Researcher: The target is a PilZ domain-containing protein from Candidatus Fermentithermobacillaceae bacterium, and the binder is a nanobody. Both chains are numbered sequentially, so the nanobody numbers don't follow an antibody scheme.
Target sequence: MTRNDDTQRRRDYRSSAAYPVWYRDLRSVEQDGEWIRSVSRDLSGGGVCIQMPDAPPVQRKPGDLLEVQVVVPPTPVFAIAEVVRVFQDDSGAWYAGVMFASIDAGDRDRIVSAVLREGVKNR
Starting nanobody: QVQLAESGGGLVQPGGSLRLSCSASGGDSYIYAMGWYRQAPGKQRELVASITSGRSGSTNYADSVKGRFTISRDNVEKRVYLEMNNLKPEDTAVYYCNARILGGEYWGQGTQVTVSS

Folding the sequences together gives this model.
């Protein structure tokens, strides 16, 4: 009980450091689309907020799926993510907050470890 | 692992309709997309329609079936349907259900659809 709560709290910890994040719309056809390179605005074991340089919001909406690569050592983490919100900041930049719908447990742990290390380093 | 069960194939006259169903069972993996492929004798297997599991339920269709076929899923997201209307002889094929997870995919055994006078 307490250990499970602590594990969830670690997964929910967010870093505002910019991590490289590559994304593309999930394709339901056989050909692969090009990856779009960007950075995270925040990152946790549960999801990532991605700056979206390629699109007005009309192409992406809550409930859409993306393929994502979160670049953390030693190799990128692949995940299937679901868009939960799309928003614009005061500068006019667009973002999508996405939740990891499918991610390997070990890879999630790598994200959590990277985020926690940044938190300690910035203190 | 994931097992797919298809139903609804058969023989129908041109202009007729059929409804295919596919259910997924087993496994704990998140299925992020399900769909239908078809293969006619002597031809390559081709995508017919797919639908994603996200709340928006994004769909994709082969050009040859747009406006005639509709893919949908039920509320539990592990069953999909293909409504096939205005069927033509060139739609004759074995139709396979497909399910996709991170790192892999699963196939059904196929159901025959025959469109003939």
């Amino acid at each position: 009980m307490t250990r499970n709560d602590d594990t969830q709290r670690r997964r929910d910890y967010r870093s505002s450091a910019a991590y490289p994040v590559w994304y593309r719309d999930l394709r339901s056809v056989e050909q692969d689309g090009e990856w779009i390179r960007s950075v995270s605005r925040d990152l946790s074991g549960g999801g990532v907020c991605i700056q979206m340089p390629d699109a007005p919001p009309v192409q992406r909406k809550p409930g859409d799926l993306l393929e994502v690569q979160v670049v953390v050592p030693p190799t990128p983490v692949f995940a299937i993510a679901e868009v939960v919100r799309v928003f614009q900041d005061d500068s006019g930049a667009w973002y999508a907050g996405v939740m990891f719908a499918s991610i390997d447990a070990g890879d999630r742990d790598r994200i959590v470890s990277a985020v926690l290390r940044e938190g300690v380093k910035n203190r | 692992q994931v097992q797919l069960a298809e139903s609804g194939g058969g023989l129908v006259q041109p202009g007729g309709s059929l409804r295919l169903s596919c259910s997924a069972s087993g496994g704990d993996s998140y299925i992020y997309a399900m769909g239908w492929y078809r293969q006619a004798p002597g031809k390559q297997r081709e995508l017919v329609a797919s639908i994603t599991s996200g709340r928006s339920g994004s769909t994709n269709y082969a050009d040859s079936v747009k406006g005639r076929f509709t893919i949908s899923r039920d509320n539990v997201e592990k069953r999909v349907y293909l409504e096939m209307n205005n069927l033509k002889p060139e739609d004759t094929a074995v139709y396979y259900c497909n399910a996709r997870i991170l790192g892999g995919e699963y196939w059904g055994q196929g159901t025959q659809v025959t469109v003939s006078s």
The structures here are computed, and so are the verdicts on binding, which reflect how good each interface looks to a predictor and have no experiment behind them. The first candidate carries one mutation, Tyr32Arg, in the binder's CDR1. How does it compare with the starting design?

Modeller: It is predicted to impair binding severely, so the starting design remains the working design. There, the binder's Tyr32 lies against two greasy target residues, Leu26 and Ile80. With Arg32 the prediction no longer settles on a trustworthy placement, so there are no new contacts to read. A likely reason is that a charged side chain is a poor substitute for an aromatic ring against Leu26 and Ile80.

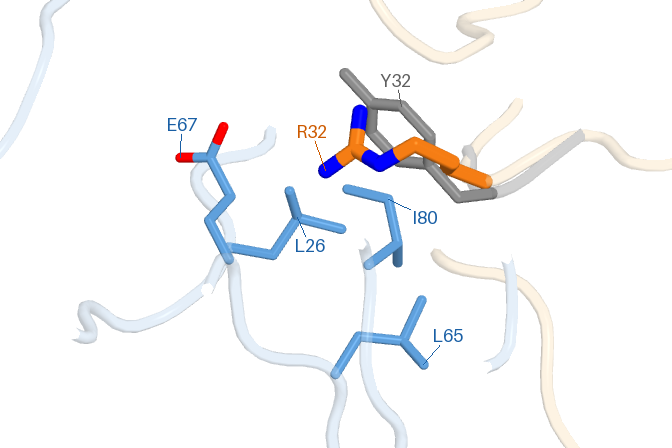
Tyr32Arg, laid onto the earlier design's pose, with the old side chain in gray, the new one in orange and target residues Leu26, Leu65, Glu67 and Ile80 in blue. Each close-up shows one of several predicted models, with close polar atoms joined by dashes; a bond that most other predictions lack is treated as absent in the text.

Researcher: The next candidate changes three neighbours in CDR2 together: Gly54Asn, Arg55Ser and Ser56Arg. What happens?

Modeller: Binding is again predicted to suffer badly, and the working design stays as it is. In that design Gly54 only grazes the target's Gly63, Leu65 and Glu82. Arg55 forms a salt bridge with Glu82, and its backbone hydrogen-bonds to Gly63 and Glu82. Ser56 hydrogen-bonds to Asp64 and pairs backbone to backbone with Gly63. The triple mutant has no reliable pose. Moving the arginine from 55 to 56 gives up the charge pairing seen with Glu82, which may contribute, but the three mutations came together and none can be blamed alone.

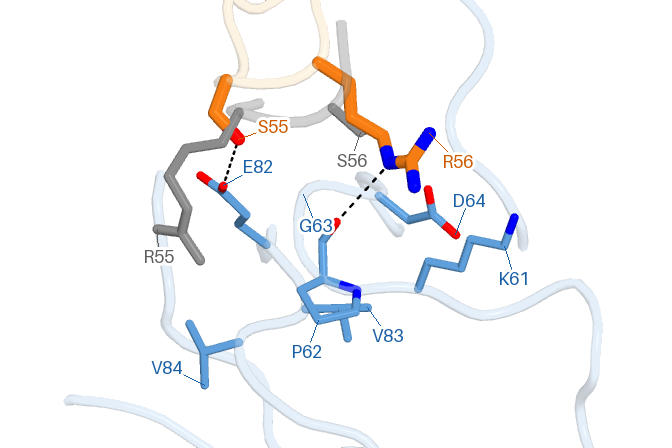
Ser56Arg and Arg55Ser beside target residues Lys61, Pro62, Gly63, Asp64, Glu82, Val83 and Val84.

Researcher: Staying in CDR2, what does Ser50His do on its own?

Modeller: A large predicted loss of binding, so it is not kept. Ser50 is a small polar residue that hydrogen-bonds to the target's Ser28. Once histidine takes its place, the model can't position the binder with any confidence. Histidine is much bulkier than serine, and lack of room is a plausible cause.

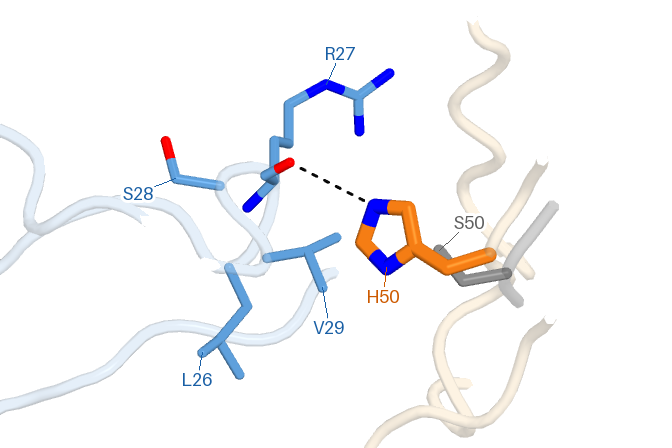
Ser50His beside target residues Leu26, Arg27, Ser28 and Val29.

Researcher: Gly54 returns, this time alone, as Gly54Arg. Does the binder tolerate it?

Modeller: Not according to the prediction, which has it impairing binding severely; glycine stays. Gly54 has no side chain, and it makes only light contact with the target's Gly63, Leu65 and Glu82. The arginine version yields no dependable pose. The inference is that a long side chain doesn't fit where the binder and target already run close together.

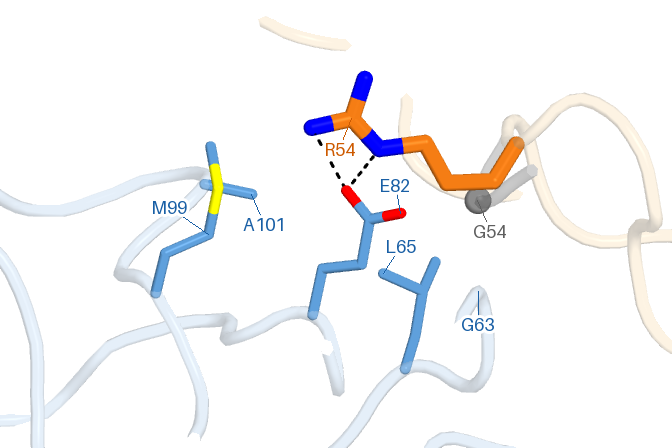
Gly54Arg beside target residues Gly63, Leu65, Glu82, Met99 and Ala101.

Researcher: Now Ser58Arg, towards the end of CDR2. What does it do?

Modeller: It is predicted to improve binding, and Arg58 enters the working design. Ser58 does little more than graze the target's Asp64. Arg58 rests against that aspartate and forms a salt bridge with it. The new positive charge also sits near two target residues of the same sign, Arg27 and Lys61, which is a cost. The pairing with Asp64 probably outweighs it. Elsewhere, the binder's Tyr30 gains contact with Ile80, and Leu102 with Glu67.

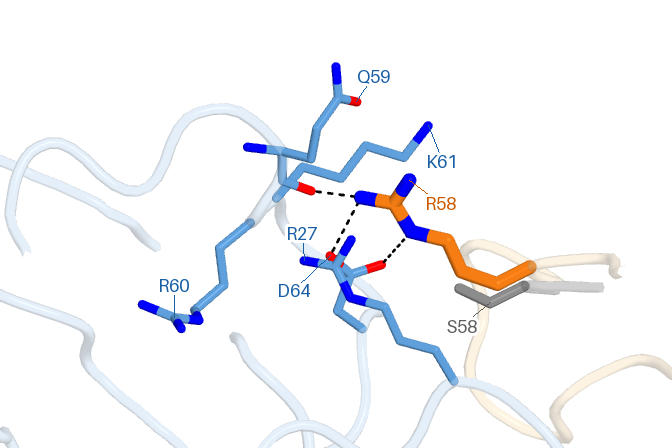
Ser58Arg beside target residues Arg27, Gln59, Arg60, Lys61 and Asp64.

Researcher: With Arg58 in place, the next candidate adds Asn98Met in CDR3. What is the effect?

Modeller: Binding is predicted to improve again, so Met98 joins Arg58 in the working design. The local contacts hardly account for it: Asn98 lightly touches the target's Val29, and Met98 lightly touches Ser28. The other recorded gain is at the binder's Ser56, which now also rests on Lys61. Swapping a polar side chain for a greasy one may suit the neighbourhood of Val29, but that is a tentative reading.

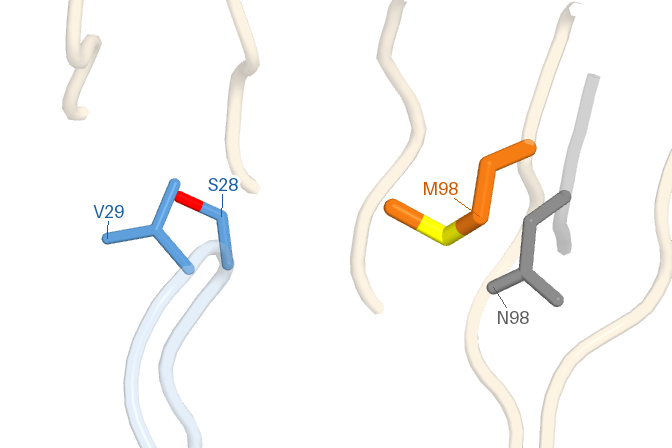
Asn98Met beside target residues Ser28 and Val29.

Researcher: Tyr32 comes up again, as Tyr32Phe. This keeps the ring and removes only the hydroxyl. Is that enough?

Modeller: No, binding is predicted to be much weaker, and tyrosine stays. In the current working design Tyr32 lies against Leu26 and hydrogen-bonds to the target's Asp32. Phe32 still covers Leu26 and reaches Ile80 as well, but it can't make that hydrogen bond. Contacts also disappear elsewhere: Tyr30 with Ile80, Ser56 with Lys61, and Leu102 with Glu67. Taken with the arginine result, this suggests that position 32 needs the hydroxyl as well as the ring.

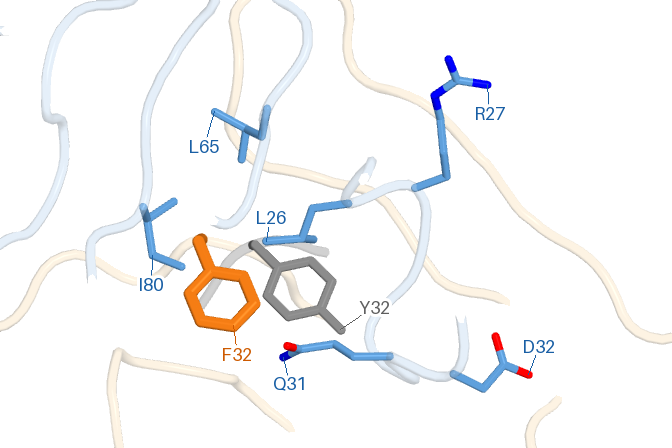
Tyr32Phe beside target residues Leu26, Arg27, Gln31, Asp32, Leu65 and Ile80.

Researcher: A triple change in CDR3 follows: Leu102Val, Gly103Arg and Glu105Gln. How does that set do?

Modeller: It is predicted to improve binding, and all three mutations are carried forward. Val102 keeps the contacts Leu102 had, with the target's Glu67 and Ile80. Positions 103 and 105 have no steady target contact before or after. Around them, Tyr32 now hydrogen-bonds to the backbone of Ser28 and Arg55 rests on Gly63, while Ser50 loses its hydrogen bond to Ser28. The set makes the binder more positive, which could help near the target's acidic residues, but the contacts don't show which mutation matters.

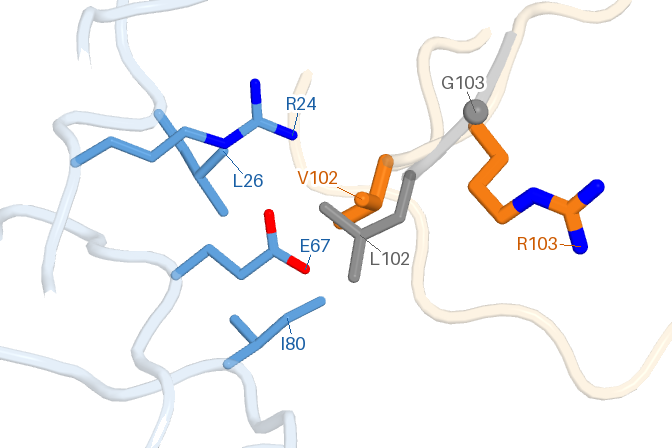
Leu102Val and Gly103Arg beside target residues Arg24, Leu26, Glu67 and Ile80.

Researcher: Next, three CDR2 mutations at once: Ser50Thr, Ser53Arg and Arg58Val. Does the working design change?

Modeller: It doesn't, because this candidate is predicted to impair binding severely. Thr50 still sits on the target's Val29, as Ser50 does, and Arg53 grazes Leu65 just as Ser53 does. The visible difference is at 58. Arg58 lies across Arg27, Lys61 and Asp64 with its salt bridge to the aspartate, whereas Val58 only skims Leu26. The whole binder also shifts, and Tyr32 gives up its hydrogen bond to the Ser28 backbone. Losing the charge pairing is a reasonable suspect, though the bundle doesn't isolate it.

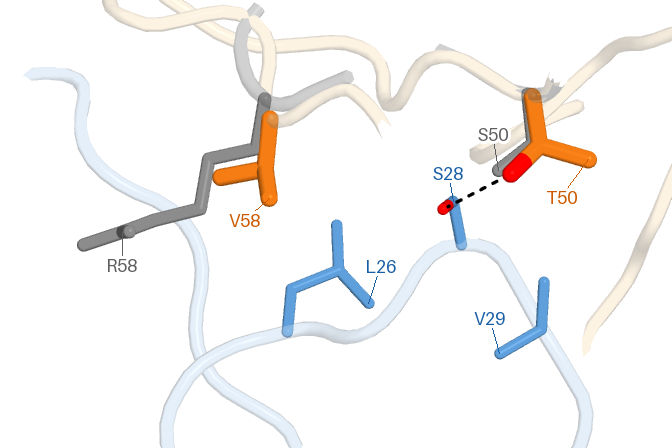
Arg58Val and Ser50Thr beside target residues Leu26, Ser28 and Val29, with the old binder laid onto the new pose.

Researcher: And Ala33Leu, a larger greasy residue in CDR1?

Modeller: Predicted binding drops sharply, so alanine stays. Ala33 makes only slight contact with the target's Val29, and with leucine there the predicted pose can't be relied on. Leucine would seem compatible with a valine neighbour, so its extra size is the likelier problem.

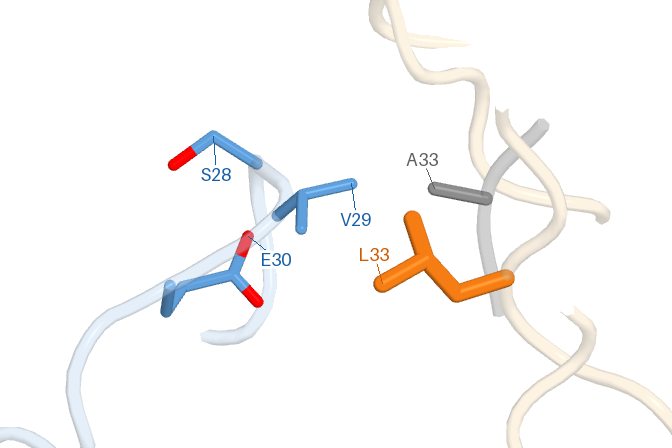
Ala33Leu beside target residues Ser28, Val29 and Glu30.

Researcher: One more change at position 32: Tyr32Lys. What does lysine do there?

Modeller: It is predicted to impair binding severely, and Tyr32 is retained. In the working design this tyrosine covers Leu26 and its side chain hydrogen-bonds to the backbone of Ser28. Lysine leaves the model without a convincing arrangement. As with arginine, a flexible charged chain probably can't replace an aromatic ring against a greasy residue.

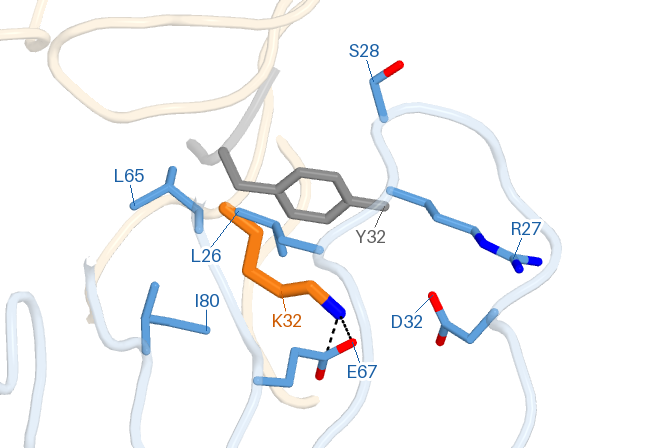
Tyr32Lys beside target residues Leu26, Arg27, Ser28, Asp32, Leu65, Glu67 and Ile80.

Researcher: Arg58Ser puts the original residue back at 58 while leaving the other accepted mutations in place. How does it compare?

Modeller: It is predicted to impair binding, though less drastically than many of the others, so Arg58 stays. Ser58 hydrogen-bonds to the target's Lys61 but loses the salt bridge with Asp64. Some contacts shift in return: Tyr32 bonds to Asp32 instead of the Ser28 backbone, and Ser50 regains its hydrogen bond to Ser28 but leaves Val29. This single change supports the earlier inference that the positive charge at 58 is useful because it pairs with Asp64.

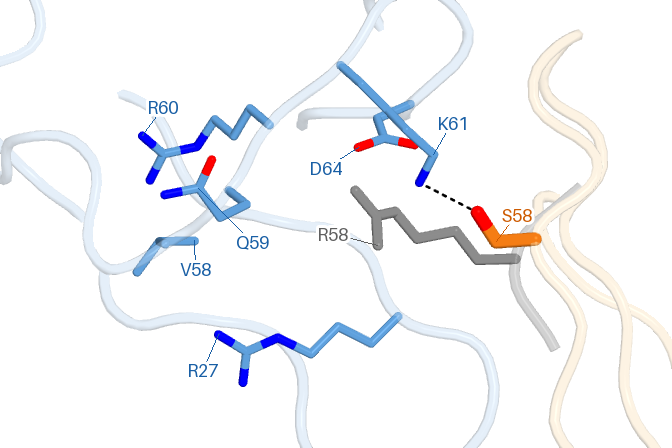
Arg58Ser beside target residues Arg27, Val58, Gln59, Arg60, Lys61 and Asp64.

Researcher: Gly54Ser is about the smallest polar step away from glycine. Is it acceptable?

Modeller: The prediction says no, with a large loss of binding. That is surprising at the site itself, where Ser54 hydrogen-bonds to the backbone of Gly63 and sits more firmly on Gly63, Leu65 and Glu82. Contacts vanish elsewhere: Tyr32 with the Ser28 backbone, Ser50 with Val29, and Thr52 with Arg27. Even a small side chain may be too much here, but the contacts alone don't settle why the loss is so large.

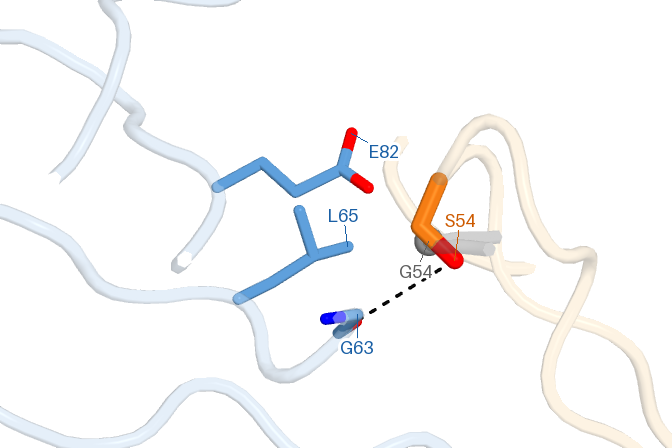
Gly54Ser beside target residues Gly63, Leu65 and Glu82.

Researcher: In CDR3, what about Arg100Phe?

Modeller: It is predicted to impair binding severely, so Arg100 remains. That arginine forms a salt bridge with the target's Asp32, hydrogen-bonds to the backbone of Val29 and rests against Val29 too. The phenylalanine version gives no pose worth trusting. Phenylalanine is greasy but uncharged, so it can't pair with Asp32, which probably explains much of the loss.

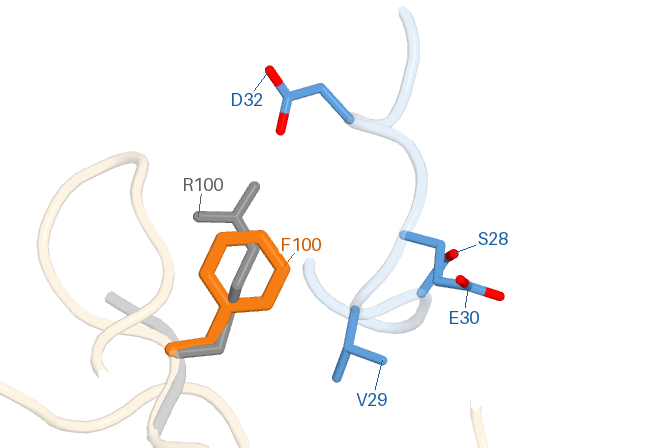
Arg100Phe, laid onto the earlier design's pose, beside target residues Ser28, Val29, Glu30 and Asp32.

Researcher: The next candidate combines Tyr30Leu in CDR1 with Ser53Ile and Ser56Gly in CDR2. What is the result?

Modeller: A large predicted loss, and none of the three is kept. Tyr30 spans the target's Ile80, Ala101 and Ser102, while Leu30 reaches only Ile80. Ile53 does gain contact with Ile80. Gly56 has no steady contact, where Ser56 touches Lys61, Gly63 and Asp64 and hydrogen-bonds to the last two. The binder shifts as well. Lost side-chain contacts at 30 and 56 are both plausible causes, and the candidate can't separate them.

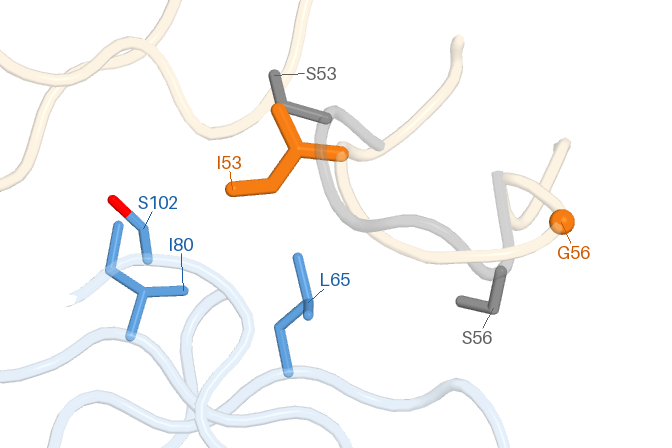
Ser56Gly and Ser53Ile beside target residues Leu65, Ile80 and Ser102, with the old binder laid onto the new pose.

Researcher: And Arg55Thr, tested alone in CDR2?

Modeller: Predicted binding is about the same, so the working design keeps Arg55. Thr55 loses the salt bridge with Glu82 and the contact with Gly63's surface, but its side chain hydrogen-bonds to Glu82. The backbone hydrogen bonds to Gly63 and Glu82 survive, and Ser56 gains one to the backbone of Asp64. A polar side chain that still bonds to Glu82 may be enough to compensate for the lost charge.

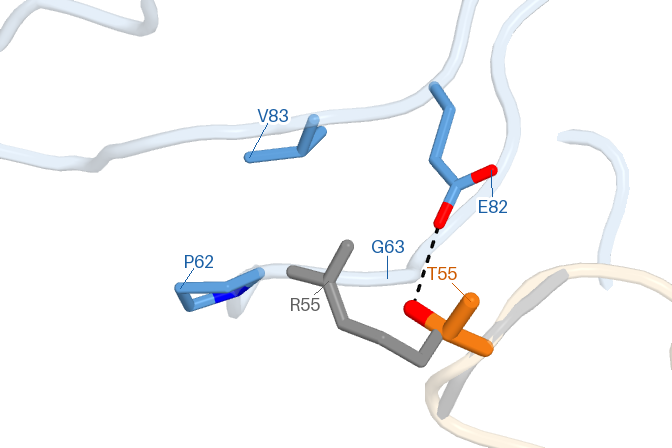
Arg55Thr beside target residues Pro62, Gly63, Glu82 and Val83.

Researcher: Which design stands as the best overall?

Modeller: The one carrying Ser58Arg, Asn98Met, Leu102Val, Gly103Arg and Glu105Gln. It is predicted to bind far better than the starting design.
Final nanobody: QVQLAESGGGLVQPGGSLRLSCSASGGDSYIYAMGWYRQAPGKQRELVASITSGRSGRTNYADSVKGRFTISRDNVEKRVYLEMNNLKPEDTAVYYCMARIVRGQYWGQGTQVTVSS

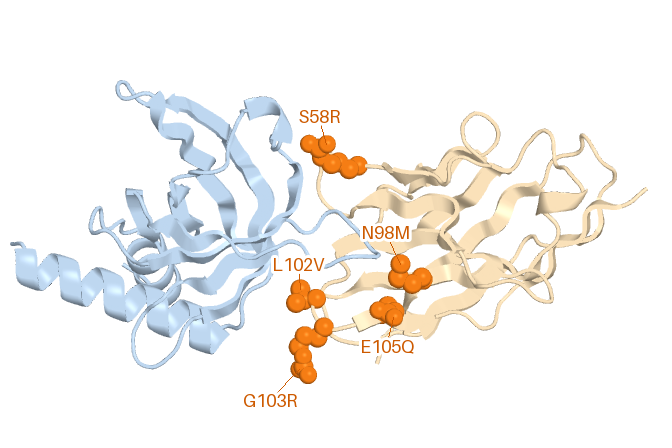
The whole final complex, with the target in pale blue, the binder in pale orange and the side chains that differ from the start as orange spheres.

Researcher: So what does this target want from a binder?

Modeller: The predictions favor an aromatic residue with a hydroxyl at binder position 32, where tyrosine covers Leu26 and hydrogen-bonds nearby; arginine, lysine and phenylalanine all fare far worse. They also favor positive charge opposite the target's acidic residues. Arg58 pairs with Asp64, and Arg100 pairs with Asp32. At 55, facing Glu82, the charge seems optional, since threonine does about as well.

Small residues matter where the chains run close. Gly54 should stay glycine, as both serine and arginine alone are predicted to be very costly. Ala33 should not grow to leucine, nor Ser50 to histidine. Threonine at 50 was only tried in a bundle, so it remains open.

Other lessons are softer. Tyr30 and Ser56 make broad contacts worth preserving, but they were only changed alongside other residues. Met98 is favored over asparagine, for reasons the contacts leave unclear. At 102, valine holds the same greasy contact with Ile80 as leucine, but its own contribution, like those of Arg103 and Gln105, is unresolved.

What to avoid, then, is charge in place of Tyr32, bulk at 33, 50 or 54, and the loss of the arginines at 58 and 100.